# Binding a loop-rich surface on TehB

A surface built largely from loops poses a double chemical problem. Its hydrophobic side chains offer packing, but among them lie charges, hydroxyls and backbone amides that need new partners once water is displaced. The bacterial tellurite resistance protein TehB presented such a surface to an 84-residue helical minibinder.

Target sequence: MHRVTLPDGLVEGRTTPWFTSDTVPSRLLNDHSTTCWAALRVAAGTVHFTESEGESPRNLVVSAGGDLIIVPHVKHSVSFSDDVEFAITMYVTPGNDTSLDQPAFADD

Starting binder sequence: RRRIRELFDALSSSPRLEEFLERAARRFAEFGGSYRWYEEFLEEEVREVLRSLDEEEQERTREPIFWEVEFSFQDELAEEEAAQ

Predicted complex (target, then binder):
């Protein structure tokens, strides 16, 4: 089994809030994909990450302190323990980076 | 929490969410995939959807709803790019 790593040359884009079982967007629980590379980091509990396509679909279990890399255009879904806390950081090419233009949302 | 899920369920059944996703996909393609205008667009659309709530509830729910729409939109874009 090959470990997936971020390609060189990407910069950090947006990071989601720390999601809990009550705040995880429902789209993540269903088979979906992204246009960009991302990293999912787990602060508490456990995340089960399942790819549904690709030549070697991954099935990963990540506990607190761990992370995983999300590959663009590869369908996947997550499930998790009741006590989960995790966040996702998107990685983008320079020039598509919005990290300097933080959204005006409250940081409640 | 339970209110955020209820708001998303209302949004999910609203033609405004589907219409929003279609507009967002077209605008994203027009600007060459720039996240900058995309985020401003999403923030405005989320704010409008939440307009009927009082100000305190809007502040509490805005970010969770934004990320629900964001991941739905990303899935839509990824499927369109894969089809090309």
């Amino acid at each position: 089994m090959h470990r997936v790593t971020l390609p060189d040359g990407l910069v950090e884009g947006r990071t989601t809030p720390w999601f809990t079982s009550d705040t995880v967007p429902s789209r993540l629980l269903n088979d979906h994909s992204t246009t960009c590379w991302a990293a999912l980091r787990v602060a508490a509990g456990t995340v089960h990450f399942t790819e549904s396509e690709g030549e070697s679909p991954r099935n990963l279990v990540v506990s607190a302190g761990g992370d995983l890399i999300i590959v663009p255009h590869v369908k996947h879904s997550v499930s998790f323990s009741d006590d989960v806390e995790f966040a996702i950081t998107m990685y983008v090419t320079p020039g598509n980076d919005t990290s300097l233009d933080q959204p005006a949302f409250a940081d409640d | 929490r339970r209110r955020i899920r209820e708001l998303f369920d209302a949004l999910s059944s609203s033609p405004r969410l589907e219409e929003f996703l279609e507009r967002a996909a077209r605008r994203f393609a027009e600007f060459g995939g720039s996240y900058r205008w995309y985020e401003e667009f999403l923030e405005e659309e989320v704010r409008e959807v939440l307009r009927s709530l009082d100000e305190e509830e809007q502040e509490r729910t805005r970010e969770p709803i934004f990320w629900e729409v964001e991941f739905s939109f990303q899935d839509e874009l990824a499927e369109e790019e894969a089809a090309q």

All structures and changes in binding described here came from prediction, not measurement.

The binder initially lay against the target mainly through its fourth helix. Its Trp67 and Phe71 shared a patch around the target's Thr16 and Phe19, while its Glu68, Gln74 and Asp75 hydrogen-bonded to target backbone. A script chose the edits, and each variant was compared with the baseline, the best design up to that point.

## 1. A78S

With A78S, the modelled interface deteriorated. The binder's Ala78, in helix 4, had rested against the target's Ser33 and Thr34. Serine adds only a hydroxyl, which may have been costly to shield from water there, but the variant had no reliable placement in which to check this. The starting design remained the baseline.

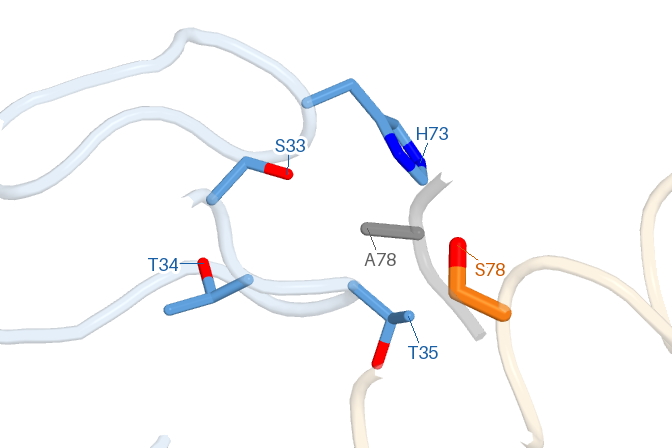
A78S beside the target's Ser33, Thr34, Thr35 and His73, with the old side chain gray, the new one orange and target residues blue. These views use one predicted model apiece and draw its polar contacts as dashes; the description keeps to bonds found in a majority of the models.

## 2. A78Q

A78Q made the modelled interface deteriorate sharply, and it was discarded. No dependable complex emerged. Glutamine is much longer than alanine and probably could not fit where a methyl group had met the target's Ser33 and Thr34.

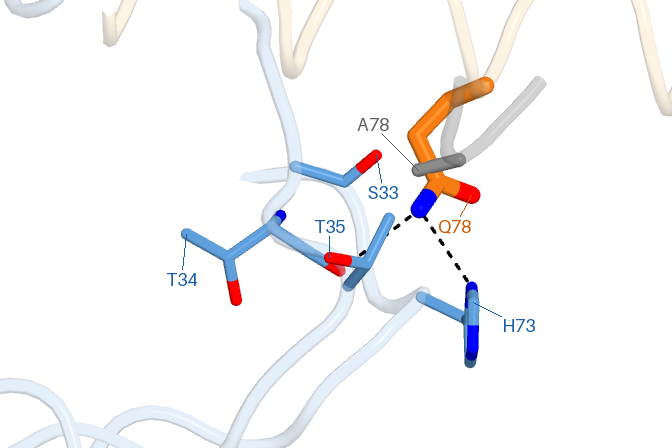
A78Q with the target's Ser33, Thr34, Thr35 and His73.

## 3. D75Y

The modelled interface deteriorated greatly with D75Y, which was not kept. The binder's Asp75, in helix 4, had lain against the target's His32, hydrogen-bonded to the Ser33 backbone and formed a salt bridge with Lys75. Tyrosine is bulky and uncharged, which plausibly explained why the binder no longer found a definite position.

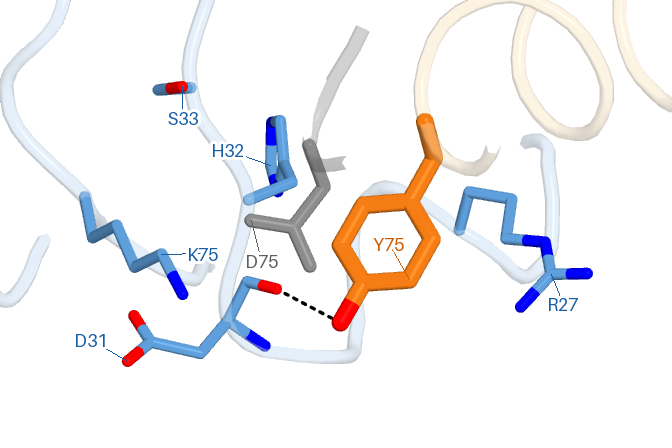
D75Y among the target's Arg27, His32, Ser33 and Lys75.

## 4. R62W

R62W caused the modelled interface to deteriorate and was dropped. The binder's Arg62, in helix 4, had leaned on the target's Phe105. Tryptophan can also pack against an aromatic ring, so this contact alone did not explain the result, and the variant's placement was uncertain.

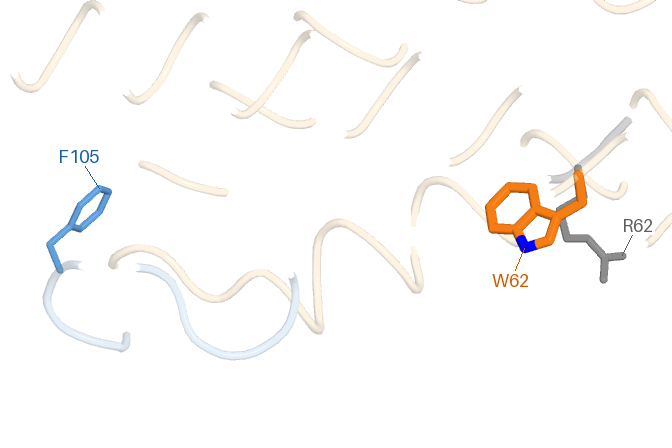
R62W next to the target's Phe105.

## 5. E59K and A78L

When E59K was combined with A78L, the modelled interface deteriorated markedly, and neither was retained. The binder's Glu59, in helix 4, had no lasting target contact, whereas leucine brought bulk to the alanine site against the target's Ser33 and Thr34. Crowding seemed likely, although the charge reversal could also have contributed to the loss of a clear binding mode.

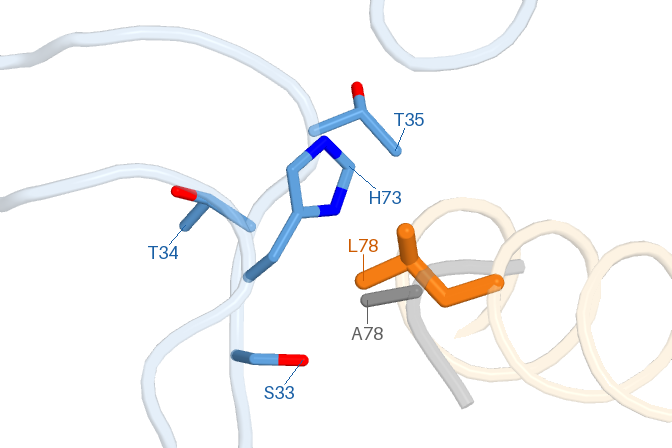
A78L with the target's Ser33, Thr34, Thr35 and His73.

## 6. R5Y, E59P and D75Q

Together, R5Y, E59P and D75Q made the modelled interface deteriorate severely, leaving the baseline unchanged. The binder's Arg5, in helix 1, had donated a hydrogen bond to the target's Ser21 backbone. Proline could have distorted helix 4, and glutamine lacked the charge that had paired with the target's Lys75. Any of these might explain why no trustworthy complex formed.

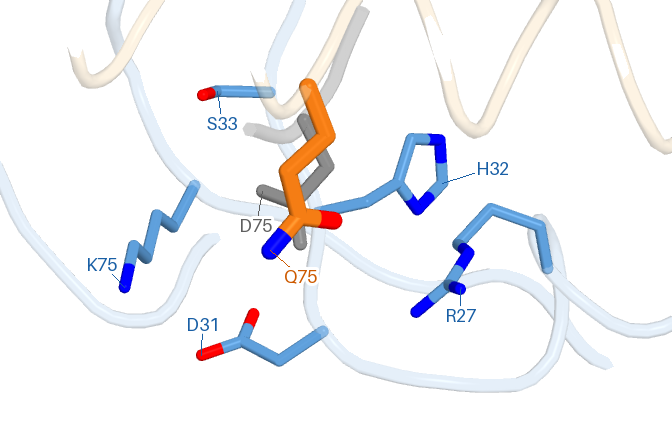
D75Q among the target's Arg27, His32, Ser33 and Lys75.

## 7. E70F

With E70F, the modelled interface improved. The binder's Glu70, in helix 4, had made no persistent contact, but phenylalanine packed against Met90 on a target strand. The binder shifted, and its Tyr35, in helix 3, also reached Met90. Methionine's flexible, polarizable side chain suits aromatic partners, so the gain probably came from covering it. This variant became the baseline.

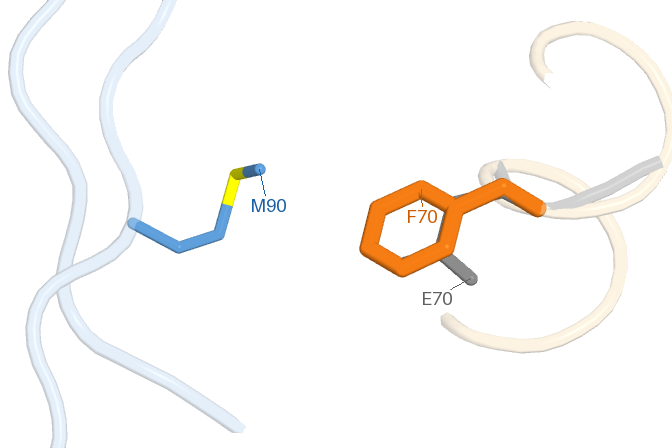
E70F beside the target's Met90.

## 8. E79D

E79D left the modelled interface essentially unchanged. Near the end of the binder's helix 4, aspartate kept the salt bridge that glutamate had made with the target's Lys75, although the binder's Leu77 lost touch with the target's Thr35. The flexible lysine could apparently accommodate either acid. The baseline kept Glu79.

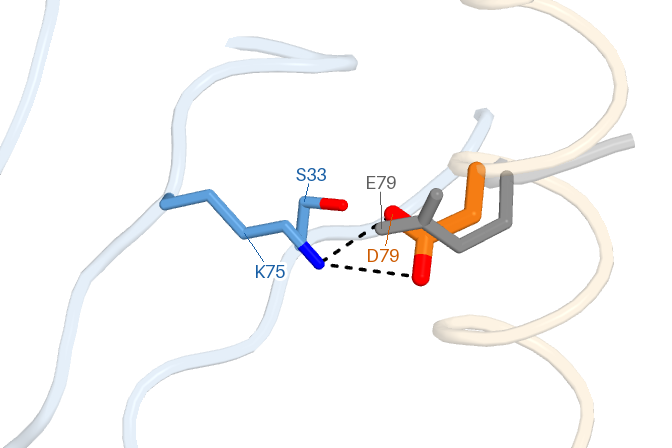
E79D with the target's Ser33 and Lys75.

## 9. F70I and Q74A

The pair F70I and Q74A made the modelled interface deteriorate steeply and was set aside. Isoleucine replaced the ring against the target's Met90. Alanine removed the amide through which the binder's Gln74, packed on the target's Thr34, had hydrogen-bonded to both the backbone and side chain of Thr35. The binder's position became uncertain, and the two effects could not be separated.

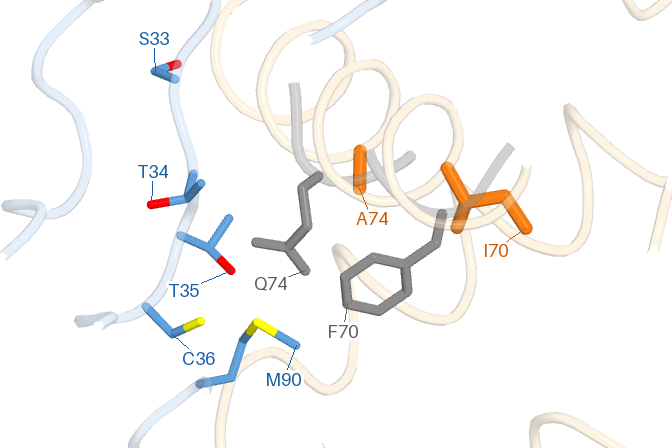
F70I and Q74A, overlaid on the earlier design's pose, with the target's Thr34, Thr35 and Met90.

## 10. Q74V

Under Q74V alone, the modelled interface deteriorated greatly, with no credible placement, and the edit was rejected. Valine is short, branched and unable to hydrogen-bond through its side chain. The result suggested that the target's Thr35 needed a polar partner at binder position 74.

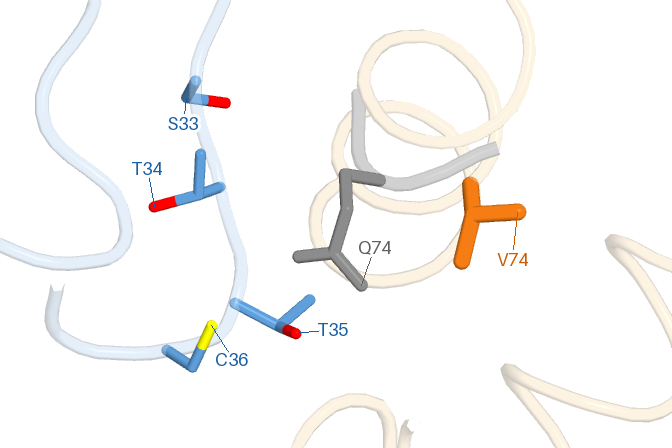
Q74V, overlaid on the earlier design's pose, near the target's Thr34, Thr35 and Cys36.

## 11. E63M, E68I and Q74S

E63M, E68I and Q74S, all in helix 4, made the modelled interface deteriorate heavily and were abandoned. The binder's Glu63 had packed on the target's Pro17, and its Glu68 had hydrogen-bonded to the target's Ser26 and Arg27. Isoleucine could not replace those bonds, and serine was probably too short to reach the target's Thr35. No convincing complex remained to apportion the damage.

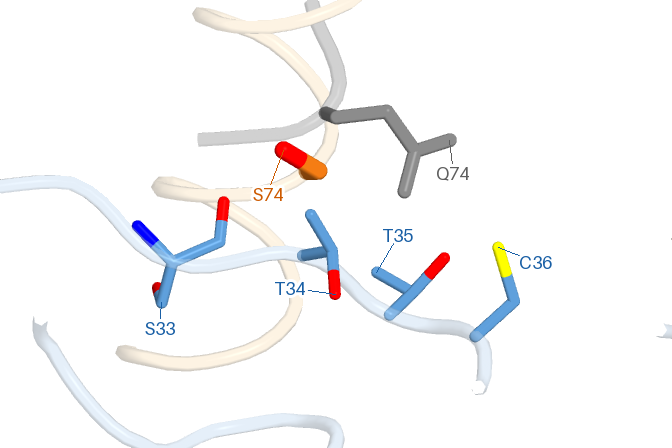
Q74S, overlaid on the earlier design's pose, near the target's Ser33, Thr34 and Thr35.

## 12. E68R

The modelled interface deteriorated sharply with E68R, so glutamate stayed. The binder's Glu68 had packed on the target's Pro25 and Ser26, bonding to the Ser26 hydroxyl and the backbone of Ser26 and Arg27. A carboxylate suits exposed backbone NH groups at the start of a helix. Arginine offers donors and positive charge instead, a likely reason the binder failed to settle.

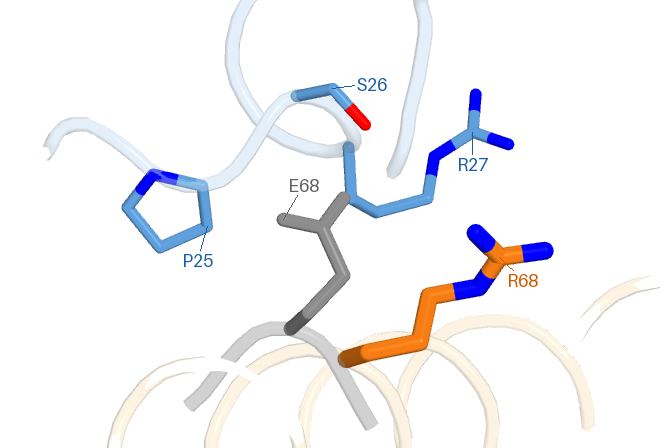
E68R, overlaid on the earlier design's pose, with the target's Pro25, Ser26 and Arg27.

## 13. E43D, L77F and A78G

With E43D, L77F and A78G, the modelled interface deteriorated substantially, and none was carried forward. These edits shortened a helix 3 acid paired with the target's Arg14, enlarged a side chain resting on its Thr35, and removed the methyl against its Ser33 and Thr34. Glycine also tends to destabilize helices. Without a reliable structure, no single cause stood out.

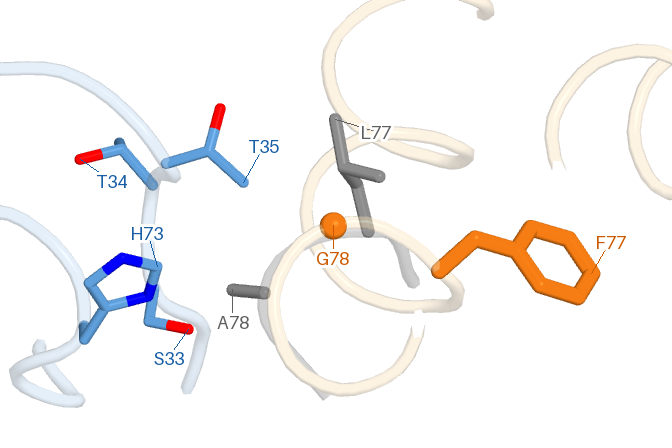
L77F and A78G beside the target's Ser33, Thr34, Thr35 and His73.

## 14. Y35R, W67E and F70H

Combining Y35R, W67E and F70H made the modelled interface deteriorate drastically, and the baseline stood. All three original binder rings had touched the target's Met90, and Trp67 had also covered its Arg14-to-Pro17 stretch and Phe19. Charged or more polar replacements presumably dismantled this hydrophobic cluster, leaving no well-defined complex.

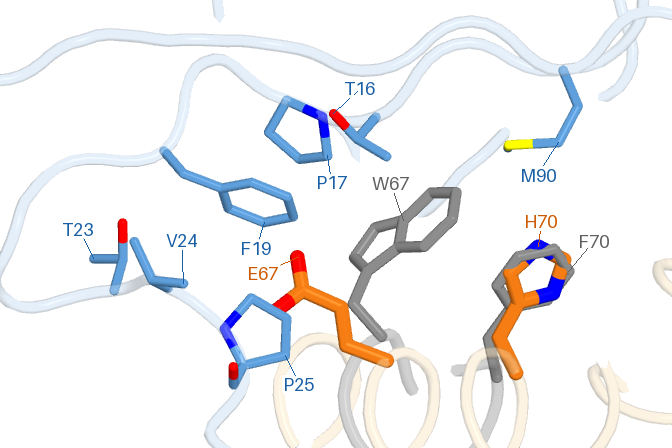
W67E and F70H, overlaid on the earlier design's pose, with the target's Thr16, Pro17, Phe19 and Met90.

## 15. F8L and Q74E

With F8L and Q74E, the modelled interface improved greatly. In helix 1, Leu8 packed on the target's Thr23, where phenylalanine had found no regular partner. Glu74 preserved the hydrogen bonds to the target's Thr35 and packed on it in place of Thr34. Glutamate has glutamine's reach, and its carboxylate may have been the better acceptor.

The binder also shifted. Its Arg5, Asp9 and Ala78 gained hydrogen bonds to the target's Val24 backbone, Ser26 and His73, respectively. Meanwhile its Tyr35 left the target's Met90 and Val92, and its Glu43 lost the salt bridge to Arg14. Neither edit could be credited alone, and both entered the baseline.

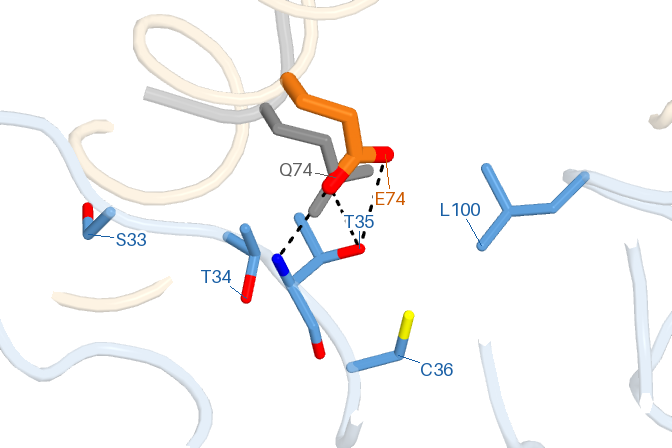
Q74E with the target's Thr34, Thr35, Cys36 and Leu100.

## 16. D75F

D75F made the modelled interface deteriorate markedly and was not adopted. The binder's Asp75 had by now formed salt bridges with the target's Arg27 and Lys75, besides bonding to the Ser33 backbone. Phenylalanine packed against Arg27, Leu28 and His32 but lost all three polar links. The binder's Glu68 and Ala78 also lost hydrogen bonds to the target's Arg27 and His73. Packing apparently could not repay the loss of an acid between two basic residues.

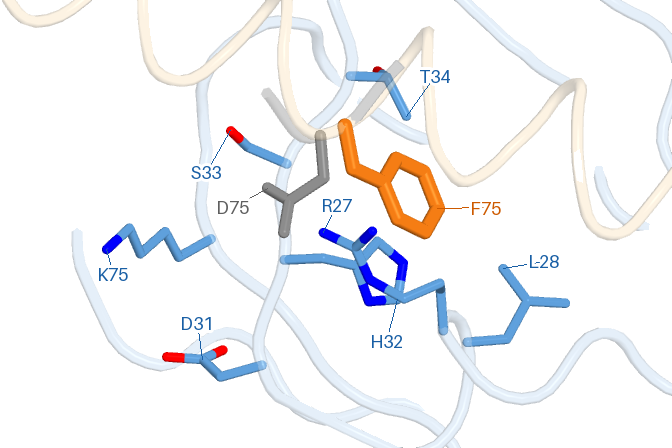
D75F among the target's Arg27, Leu28, His32, Ser33 and Lys75.

## 17. E43R, E63T and A78S

The modelled interface deteriorated with E43R, E63T and A78S, and the baseline held. The binder's Arg43 reached the target's Phe105, as did its Val46, and Ser78 hydrogen-bonded to the target's Ser33 and His73. However, the shorter Thr63 only grazed the target's Pro17, and the binder's Phe66 left Arg14. New hydrogen bonds did not guarantee a gain, consistent with the earlier result for A78S alone.

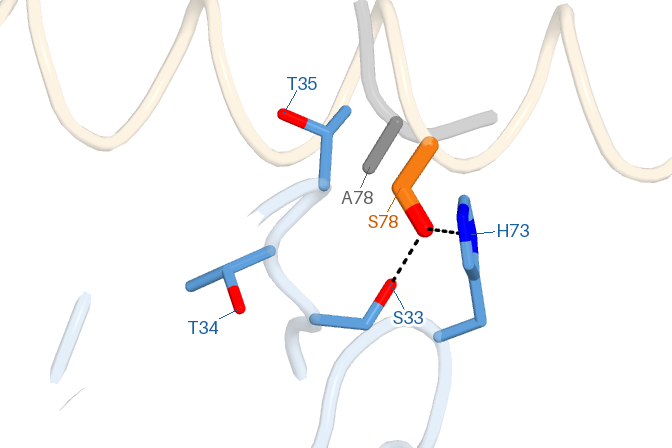
A78S with the target's Ser33, Thr34, Thr35 and His73.

## 18. E43F, F70V and E74L

E43F, F70V and E74L together made the modelled interface deteriorate severely and were discarded. The binder's Glu43 had no stable contact to lose, but valine offered the target's Met90 less surface, and leucine could not hydrogen-bond to its Thr35. Those two losses were plausible reasons why the binder could no longer be placed reliably.

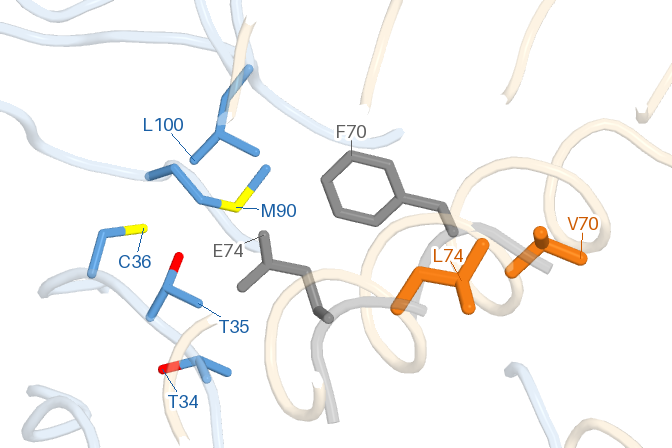
F70V and E74L, overlaid on the earlier design's pose, with the target's Thr34, Thr35 and Met90.

## 19. R2S, Y35E and E43R

With R2S, Y35E and E43R, the modelled interface improved, and all three were kept. Ser2, in the binder's opening loop, brushed the target's Asp22, where arginine had made no lasting contact. The binder's Tyr35 had packed along the target's Asp101 to Pro103, with backbone hydrogen bonds, whereas Glu35 merely skimmed Asn96.

The binder's Arg43 again met the target's Phe105, and its Glu39 gained packing on Arg14 as Phe66 lost it. Arginine's flat, cationic group suits an aromatic face, but its contribution was never isolated, and the contacts did not fully explain the gain.

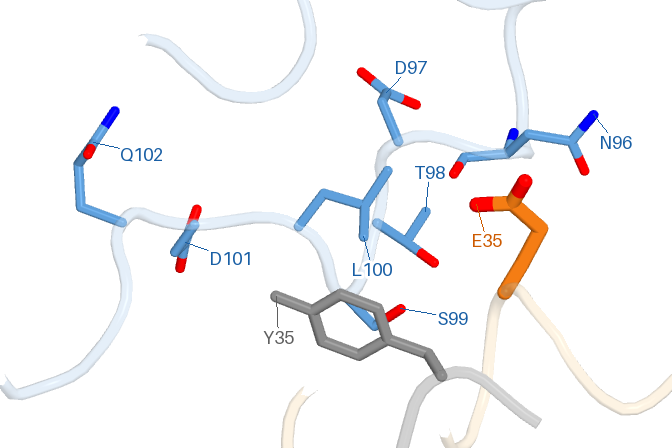
Y35E near the target's Asn96, Leu100, Asp101 and Gln102.

## The resulting design

The last variant was the best overall. It carried R2S, F8L, Y35E, E43R, E70F and Q74E, and its confidently modelled interface was greatly improved over the start.

Final binder sequence: RSRIRELLDALSSSPRLEEFLERAARRFAEFGGSERWYEEFLREEVREVLRSLDEEEQERTREPIFWEVFFSFEDELAEEEAAQ

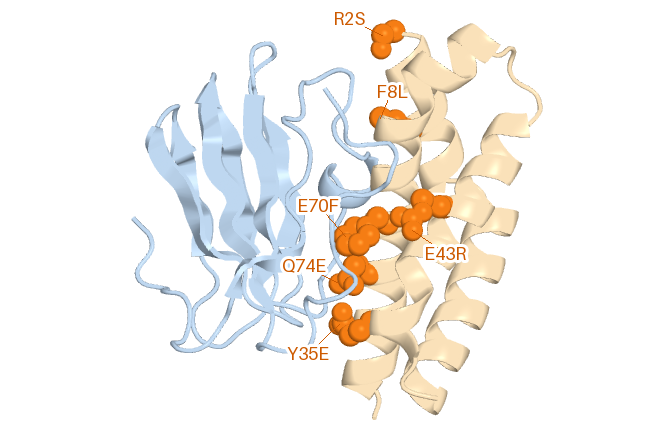
The final complex, with the target pale blue, the binder pale orange and the side chains that differ from the start as orange spheres.

## What this target wants

The predictions favored one helix presenting aromatic rings alongside well-placed acids. The binder's Trp67, Phe70 and Phe71 covered the patch around the target's Thr16, Phe19, Ile88 and Met90. Of these, only Phe70 was isolated by a single edit, and Phe71 was never varied.

On the polar side, the preferred binder residues were Glu68 for the target's Ser26 and Arg27 backbone, a long hydrogen-bond acceptor such as Glu74 for its Thr35, and Asp75 for its Ser33 and Lys75. Either acid served at binder position 79, while alanine fared best at 78. At the edges, the binder's Arg5, Leu8 and Asp9 met the target's Ser21-to-Ser26 stretch, and its Arg43 and Arg62 met Phe105.

The predictions disfavored a positive charge at binder position 68, short or nonpolar side chains at 74, aromatic rings at 75, bulk at 78, and polar replacements across the aromatic cluster.